# Side chains at the interface of a minibinder and a PilZ domain protein

The target was a PilZ domain-containing protein from Pelotomaculum.

Target sequence: MMNVKDIIVVKQEVNLQVSDKIEFKAVLTEVDEKLFWIGLPRINGQVLMLQENQKVKVSVPLQYAFYSAETILVETGKDYSKFYGLAIPEHFDQKRRNYVRAKYATNVKFTSGAMAVQTSLVDFSAGGLMVYMVPMLAKMLQSGDDTYASFKINNVSFNVKVRFAWLKYYDNIPYGGFEFLYLLPGVRKELETMAHAYSRISV

Starting minibinder sequence: MTAEEERLELIIAAFEILAKRKFKEHPGLSKKKFKRMLSRVKRSKNLEQARERMEELAEFLYGYAEMLENIERMFN

Here is the predicted structure of the unmutated complex.
Amino acid sequence: MMNVKDIIVVKQEVNLQVSDKIEFKAVLTEVDEKLFWIGLPRINGQVLMLQENQKVKVSVPLQYAFYSAETILVETGKDYSKFYGLAIPEHFDQKRRNYVRAKYATNVKFTSGAMAVQTSLVDFSAGGLMVYMVPMLAKMLQSGDDTYASFKINNVSFNVKVRFAWLKYYDNIPYGGFEFLYLLPGVRKELETMAHAYSRISV
Amino acid sequence: MTAEEERLELIIAAFEILAKRKFKEHPGLSKKKFKRMLSRVKRSKNLEQARERMEELAEFLYGYAEMLENIERMFN
Repeated sequence: MMNVKDIIVVKQEVNLQVSDKIEFKAVLTEVDEKLFWIGLPRINGQVLMLQENQKVKVSVPLQYAFYSAETILVETGKDYSKFYGLAIPEHFDQKRRNYVRAKYATNVKFTSGAMAVQTSLVDFSAGGLMVYMVPMLAKMLQSGDDTYASFKINNVSFNVKVRFAWLKYYDNIPYGGFEFLYLLPGVRKELETMAHAYSRISV
Repeated sequence: MTAEEERLELIIAAFEILAKRKFKEHPGLSKKKFKRMLSRVKRSKNLEQARERMEELAEFLYGYAEMLENIERMFN
């Protein structure tokens, strides 16, 4: 279970919903000890107007889970980037996020510190990679240094920070799962679009 | 080295990588108990015994539900 500090992060896109009505999107711009601040929530030109103490559900879509909590509007700011100050929830409810996976064969170069290890991609999603788990990759990961993955999908290059998430054996072949860390929303959307496109082809 | 020994070695390496993250998040967890339990896994005579011992170690670090998920992936 993630700490609230790992969920409420500046620049994170969040969804806001009053009761079961339409969801609005906003960007988290500031976090202080009691409040987190967002810009004016919008969807398709509509804006979400909140009143003081109004309850609102906040959802944070991270790469492997949605985290949601009910909160309240505590303070209204003066500008569009710091418009609503919402109470920081004590905890978030987790719902696992299912990204579409697509099989795609390409070389993946992992780098960590001074080491570099190459292997083959098995599949990808907007949330991460599944690769063949070679012994040298496991050795590199034991150092605990930050790890980056470089790969191409349809001539689009990616270089993203990752963390090792799991080892799986299937038919005596070891596979490793890696999660993307701190993806920009545009990069995640691009990967999601590509995953949808390649999942229809690779059926 | 046998295929079974290579598999166990990789499973242990993967578990150690994941465990480092857990100790960073929870520095109060006993590293001595972890090392003792991991040593028992390393001394296992076969994969079935290693799995049983790893289940105990994983439950110590992660609790029951997360233990089941990790063990199933690594040993199946």

Every structure and binding outcome here was computed, and none was measured.

## The face around target Phe164 and Tyr169

Round 1 made the substitution L18A in the binder's first helix, where Leu18 packed against target Phe164 and Ala165. Consider the prediction for this variant: binding worsened. Ala18 made no steady contact, and the hydrogen bonds from binder Lys20 and Arg73 to the target backbone disappeared. A methyl group was probably too short to cover this nonpolar patch.

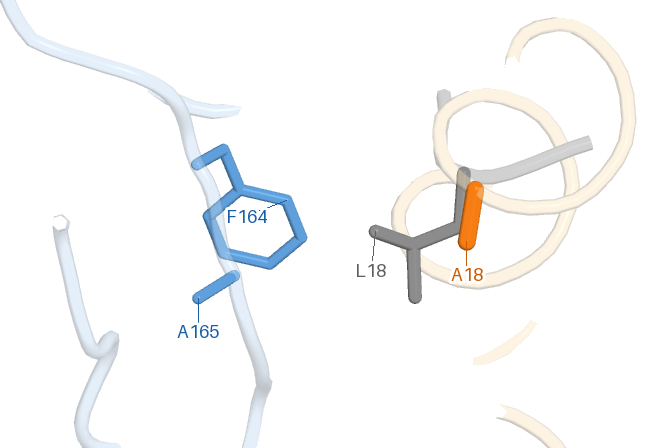
L18A beside target Phe164 and Ala165, with the old side chain gray, the new one orange and target residues blue. In every panel, a dashed line is a polar contact in that particular model; some don't hold up in repeat predictions, and the text doesn't count them.

The change in round 2 was M74P, in the fourth helix, where Met74 grazed target Leu167 and Tyr169. The predicted hold on the target became far looser, and no reliable binding arrangement emerged. Proline lacks an amide hydrogen and restricts the backbone, so it may have disturbed neighboring Arg73, whose backbone hydrogen-bonded to that of target Tyr169.

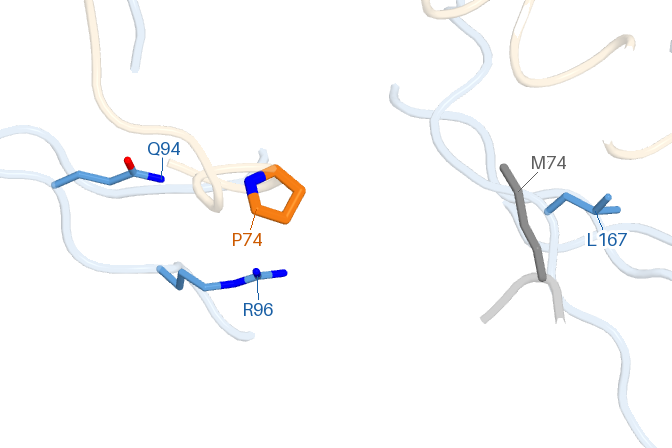
M74P overlaid on the parent's pose, with target Gln94, Arg96 and Leu167.

Round 3 examined R7Y, replacing a first-helix arginine that lay against target Tyr169. The result was a large predicted loss relative to the parent sequence. The variant could not be placed with confidence. Arginine can rest its flexible chain and flat guanidinium group on an aromatic ring, a fit that the stiffer tyrosine perhaps could not copy.

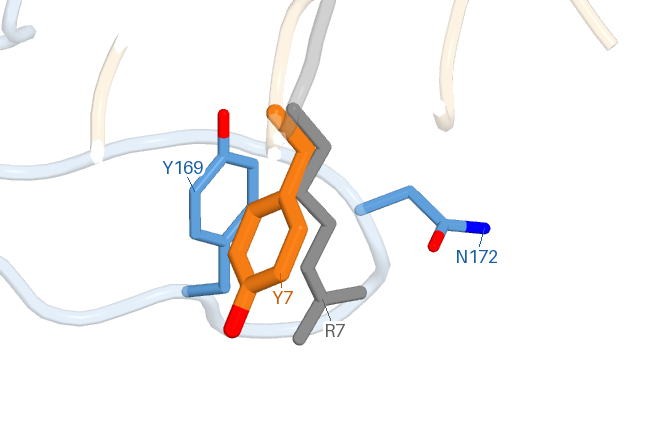
R7Y overlaid on the parent's pose, with target Tyr169 and Asn172.

Consider round 4 and E69K, which reversed the charge of a fourth-helix glutamate with no steady target contact. Predicted binding was left about the same. Lys69 found no lasting partner either, which probably explained the indifference. The parent sequence was kept.

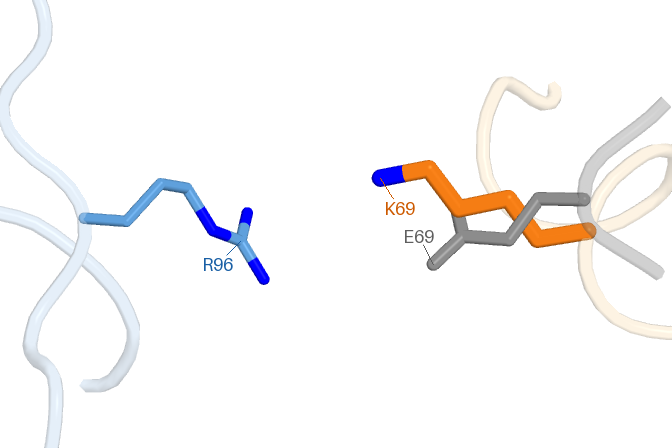
E69K with target Arg96.

In round 5 the change was R7E, again at the arginine resting on target Tyr169. The modelled hold was far looser, with no dependable placement of the binder. Glutamate is shorter and cannot make a cation–π interaction. Together with R7Y, this suggested that arginine's reach, positive charge or both mattered here.

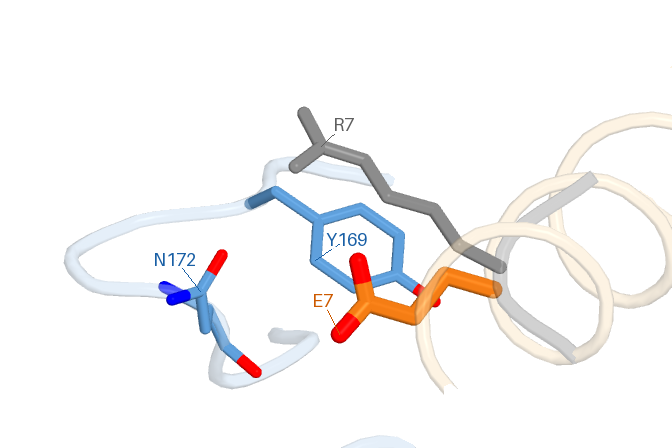
R7E overlaid on the parent's pose, with target Tyr169 and Asn172.

Round 6 examined M74L, at the methionine lightly touching target Leu167 and Tyr169. Predicted binding fell far below that of the parent sequence. Leu74 brushed only Leu167, while binder Ile11 and Arg73 lost, respectively, their packing and backbone hydrogen bond with Tyr169. Since leucine suits helices, proline's backbone effects could not explain both results at this position. Methionine's flexible, unbranched shape may have helped seat its neighbors.

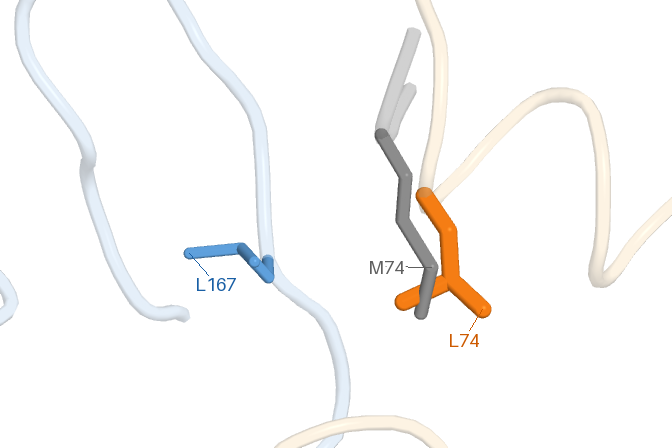
M74L with target Leu167.

Consider A14F in round 7, where the first helix's small Ala14 sat against target Phe164 and Leu167. The substitution was predicted to worsen binding greatly, and no trustworthy complex formed. The helix probably approached too closely here to leave room for a phenyl ring.

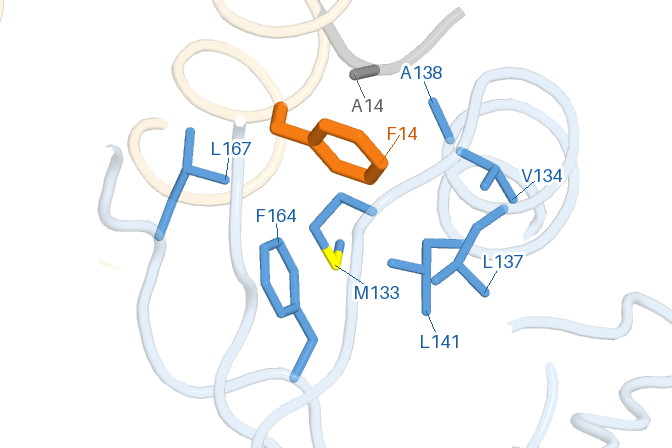
A14F among target Met133, Leu137, Ala138, Leu141, Phe164 and Leu167.

The change in round 8 was I17L. Binder Ile17, in the first helix, packed against target Ala138, Leu141, Gln142 and Phe164. The predicted hold became far tighter, and this variant became the parent sequence.

Leu17 kept all those partners except Ala138, and the binder shifted. Binder Lys22 gained a salt bridge to target Glu13, and His26 a hydrogen bond to it, although binder Glu25 also came near that like charge. Binder Glu16 and Lys20 lost their hydrogen bonds to target Gln142, and Leu18 left target Ala165. Leucine branches one carbon farther from the backbone than isoleucine, which may have let the helix settle with its far end within reach of Glu13.

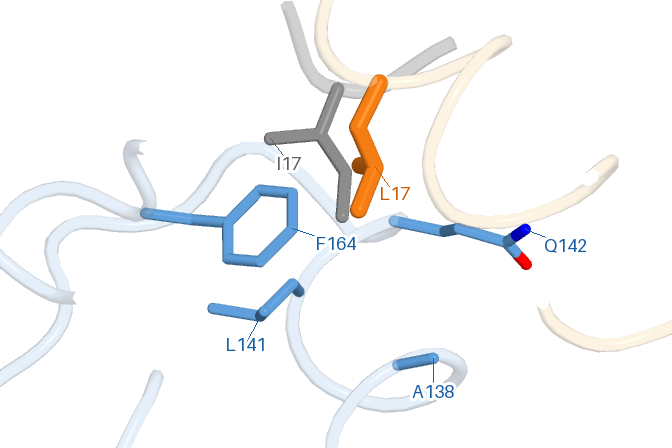
I17L with target Ala138, Leu141, Gln142 and Phe164, the earlier binder overlaid on the variant's pose.

## The flanking helices and the region of target Glu13

Round 9 examined E72D, shortening a fourth-helix side chain that had no steady target contact. The result was a large predicted loss against the new parent sequence. Asp72 had no partner either, but the binder moved. Lys20 regained its bond to the backbone of target Gln142, while binder Lys22, Glu59 and Tyr62 lost contacts with target Glu13, Lys11 and Val27, respectively. Local contacts did not explain this, though aspartate's weaker helix preference may have contributed.

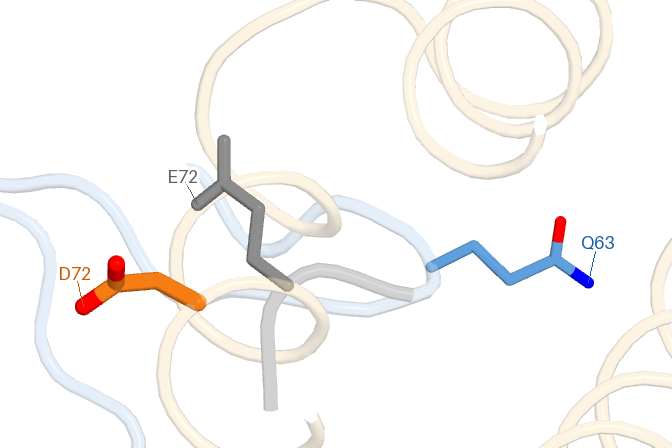
E72D with target Gln63.

Consider I11V in round 10, which trimmed a methyl group from the first-helix isoleucine packed on target Tyr169. Computed binding worsened. Val11 still touched Tyr169, but the binder shifted, and its Lys22, Glu25 and His26 all left target Glu13. A small change in packing near one end of the helix apparently affected the other.

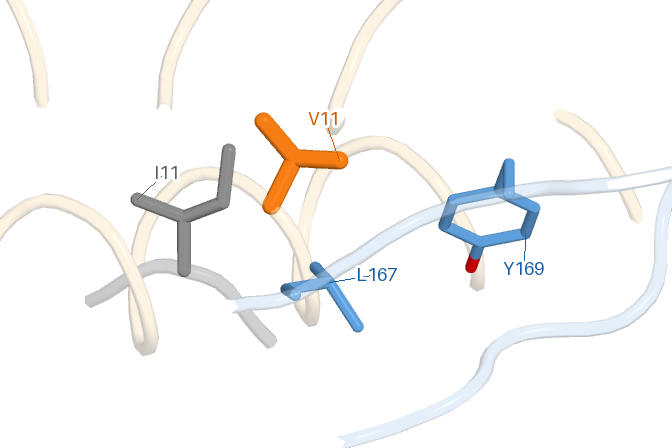
I11V with target Leu167 and Tyr169.

In round 11 the change was L10F, at a first-helix leucine nestled against target Met133, Leu167 and Pro174. The predicted hold was far looser. Phe10 kept Met133 and Pro174 but exchanged Leu167 for Pro135 and Ala138. The binder moved, bringing its Asn70 onto target Trp166 and drawing Lys22 and His26 away from target Glu13. The larger ring probably found room only by displacing the helix.

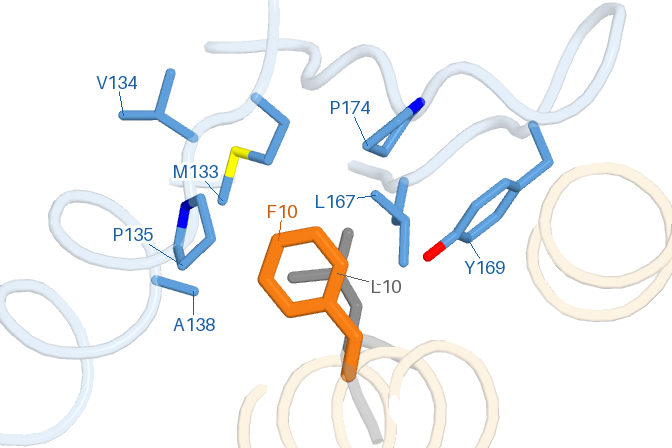
L10F with target Met133, Pro135, Ala138, Leu167, Tyr169 and Pro174.

Round 12 examined H26K, in the loop after the first helix, where His26 packed on and hydrogen-bonded to target Glu13. The result was a predicted loss relative to the parent sequence. Lys26 made no steady contact, and the shifted binder lost both the Lys22 salt bridge and the Glu59 backbone bond to target Lys11. Histidine's compact ring probably positioned a hydrogen bond better than a mobile lysine could, despite lysine's complementary charge.

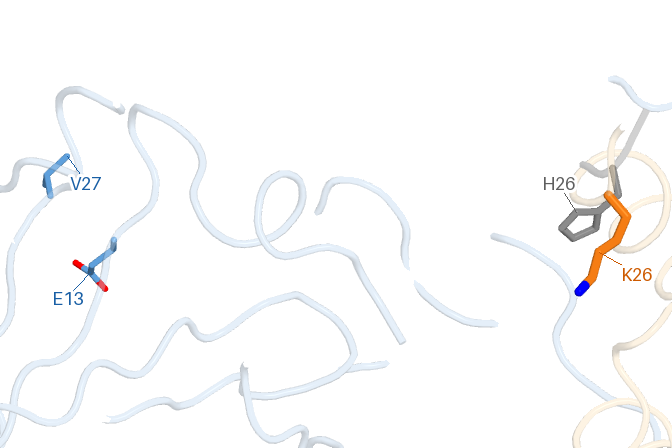
H26K with target Glu13 and Val27.

Consider round 13 and E69F, at a binder glutamate that now just brushed target Gln63. This substitution greatly worsened predicted binding. Phe69 found no steady partner. Binder Lys20 again bonded to the backbone of target Gln142, but Lys22 and His26 let go of target Glu13. Since lysine had been tolerated in the earlier parent, an exposed nonpolar ring seemed a likelier problem than the missing negative charge.

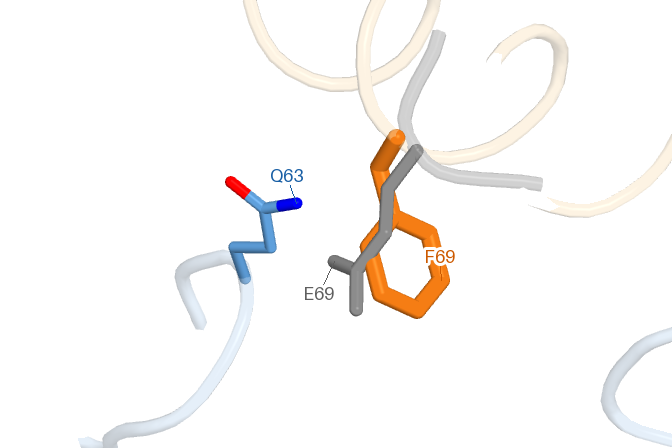
E69F with target Gln63.

The change in round 14 was E66K, replacing a fourth-helix glutamate that lay near the like charge of target Glu13. The modelled hold became far looser, and the binder had no reliable placement. Simple charge pairing would have suggested the opposite, and the contacts left the result unexplained.

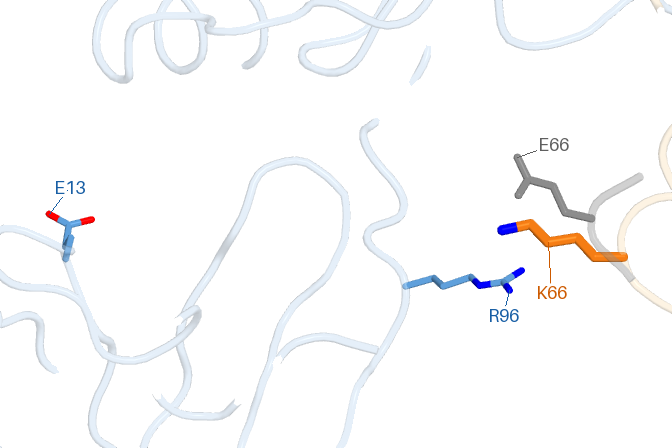
E66K with target Glu13 and Arg96.

Round 15 examined E25L, late in the first helix, where binder Glu25 also sat close to target Glu13. Predicted binding dropped far below that of the parent sequence, with no confidently placed complex. Leucine removed a possible repulsion, but may have been a poor match for such charged surroundings.

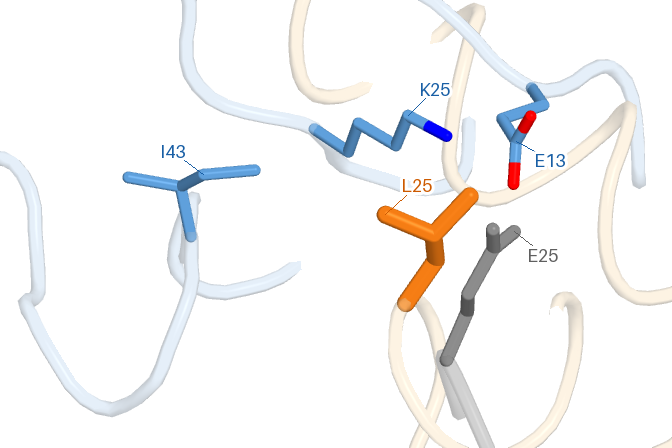
E25L overlaid on the parent's pose, with target Glu13, Lys25 and Ile43.

Consider F23H in round 16, at a first-helix phenylalanine with no steady target contact. Predicted binding improved, and the variant, carrying both I17L and F23H, became the parent sequence. His23 made no steady contact either. Elsewhere, binder Glu69 gained a hydrogen bond to target Gln63, while binder Glu59 and Gly63 lost backbone bonds to target Lys11. The benefit was presumably indirect, perhaps through the packing of the binder's own helices.

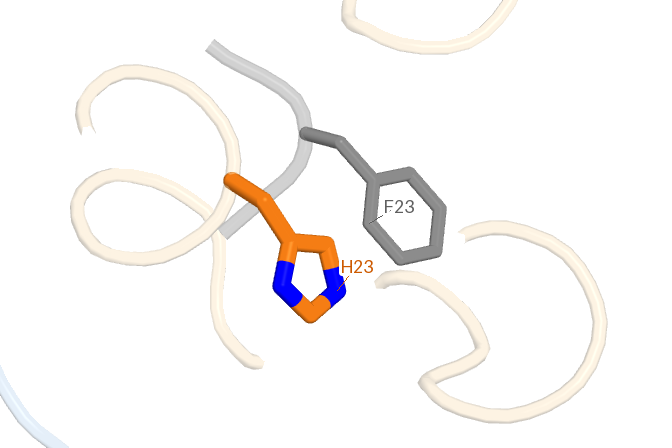
F23H, with no target residue close enough to be drawn.

## The polar contacts at target Arg163 and Gln63

In round 17 the change was R21E. Binder Arg21, in the first helix, packed on target Arg163 despite their like charges and hydrogen-bonded to the backbone of target Phe164. The predicted hold was far looser, and no dependable arrangement was found. Glutamate offered an opposite charge but could not donate a hydrogen bond to a backbone carbonyl. That bond and arginine's packing probably outweighed the repulsion.

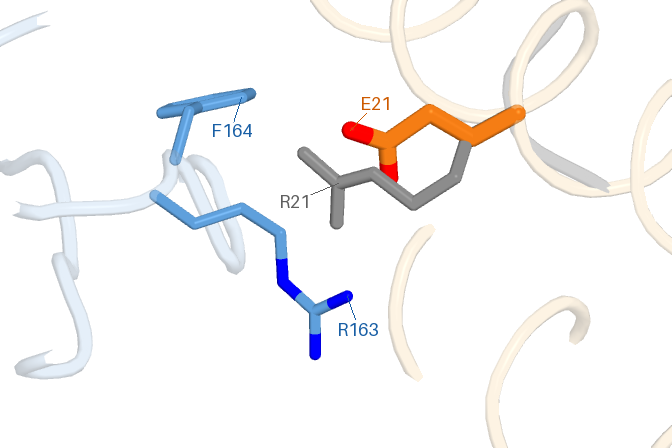
R21E overlaid on the parent's pose, with target Arg163 and Phe164.

Round 18 examined E69R, at the binder glutamate now packed on and hydrogen-bonded to target Gln63. The predicted result was near parity with the parent sequence, which was retained. Arg69 only grazed target Gln12, Pro61, Leu62 and Gln63, while binder Tyr64 gained packing on target Lys11. The hydrogen bond thus appeared dispensable, and the position seemed to accept long polar side chains of either charge.

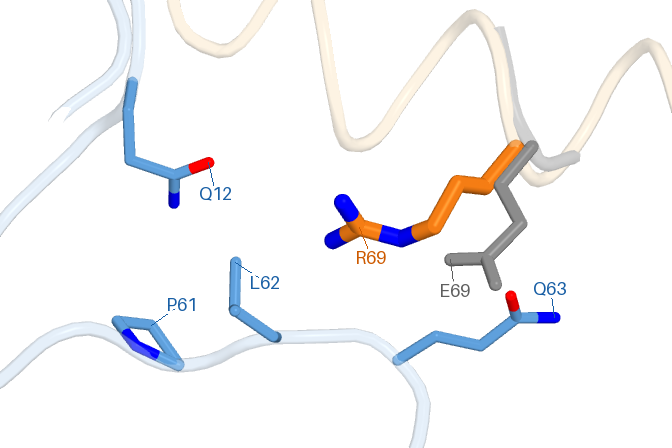
E69R with target Gln12, Pro61, Leu62 and Gln63.

## The whole interface

The best design carried I17L and F23H. It was predicted to bind far better than the starting design, with a confidently modelled interface.

Final minibinder sequence: MTAEEERLELIIAAFELLAKRKHKEHPGLSKKKFKRMLSRVKRSKNLEQARERMEELAEFLYGYAEMLENIERMFN

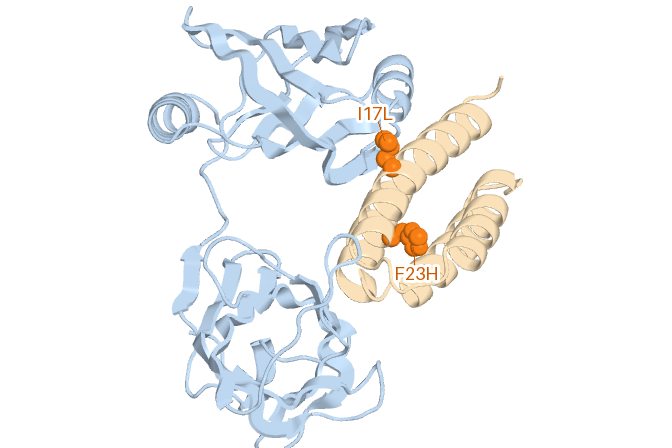
The final complex, with the target pale blue, the binder pale orange and the side chains that differ from the start as orange spheres.

The predictions favored a closely fitted first helix across target Met133, Leu141, Phe164, Leu167 and Tyr169. That meant leucine at binder positions 10, 17 and 18, isoleucine at 11 and a small alanine at 14. Binder Arg7 rested on target Tyr169, and Arg21 reached the backbone of target Phe164. From the fourth helix, Arg73 packed on target Trp166 and Lys168 and paired with the backbone of Tyr169, with the flexible Met74 beside it.

At target Glu13, the predictions favored binder Lys22 and His26, and several variants with weaker predicted binding had lost one or both of these contacts. Away from the core, they preferred histidine to phenylalanine at binder position 23, glutamate to aspartate at 72, and a long polar side chain at 69.

They disfavored aromatic bulk at binder positions 7, 10, 14 and 69, smaller side chains at 11 and 18, and proline or leucine at 74. They also argued against replacing a residue merely because it lay near a like charge, since the substitutions at binder Arg21, Glu25 and Glu66 each greatly weakened predicted binding.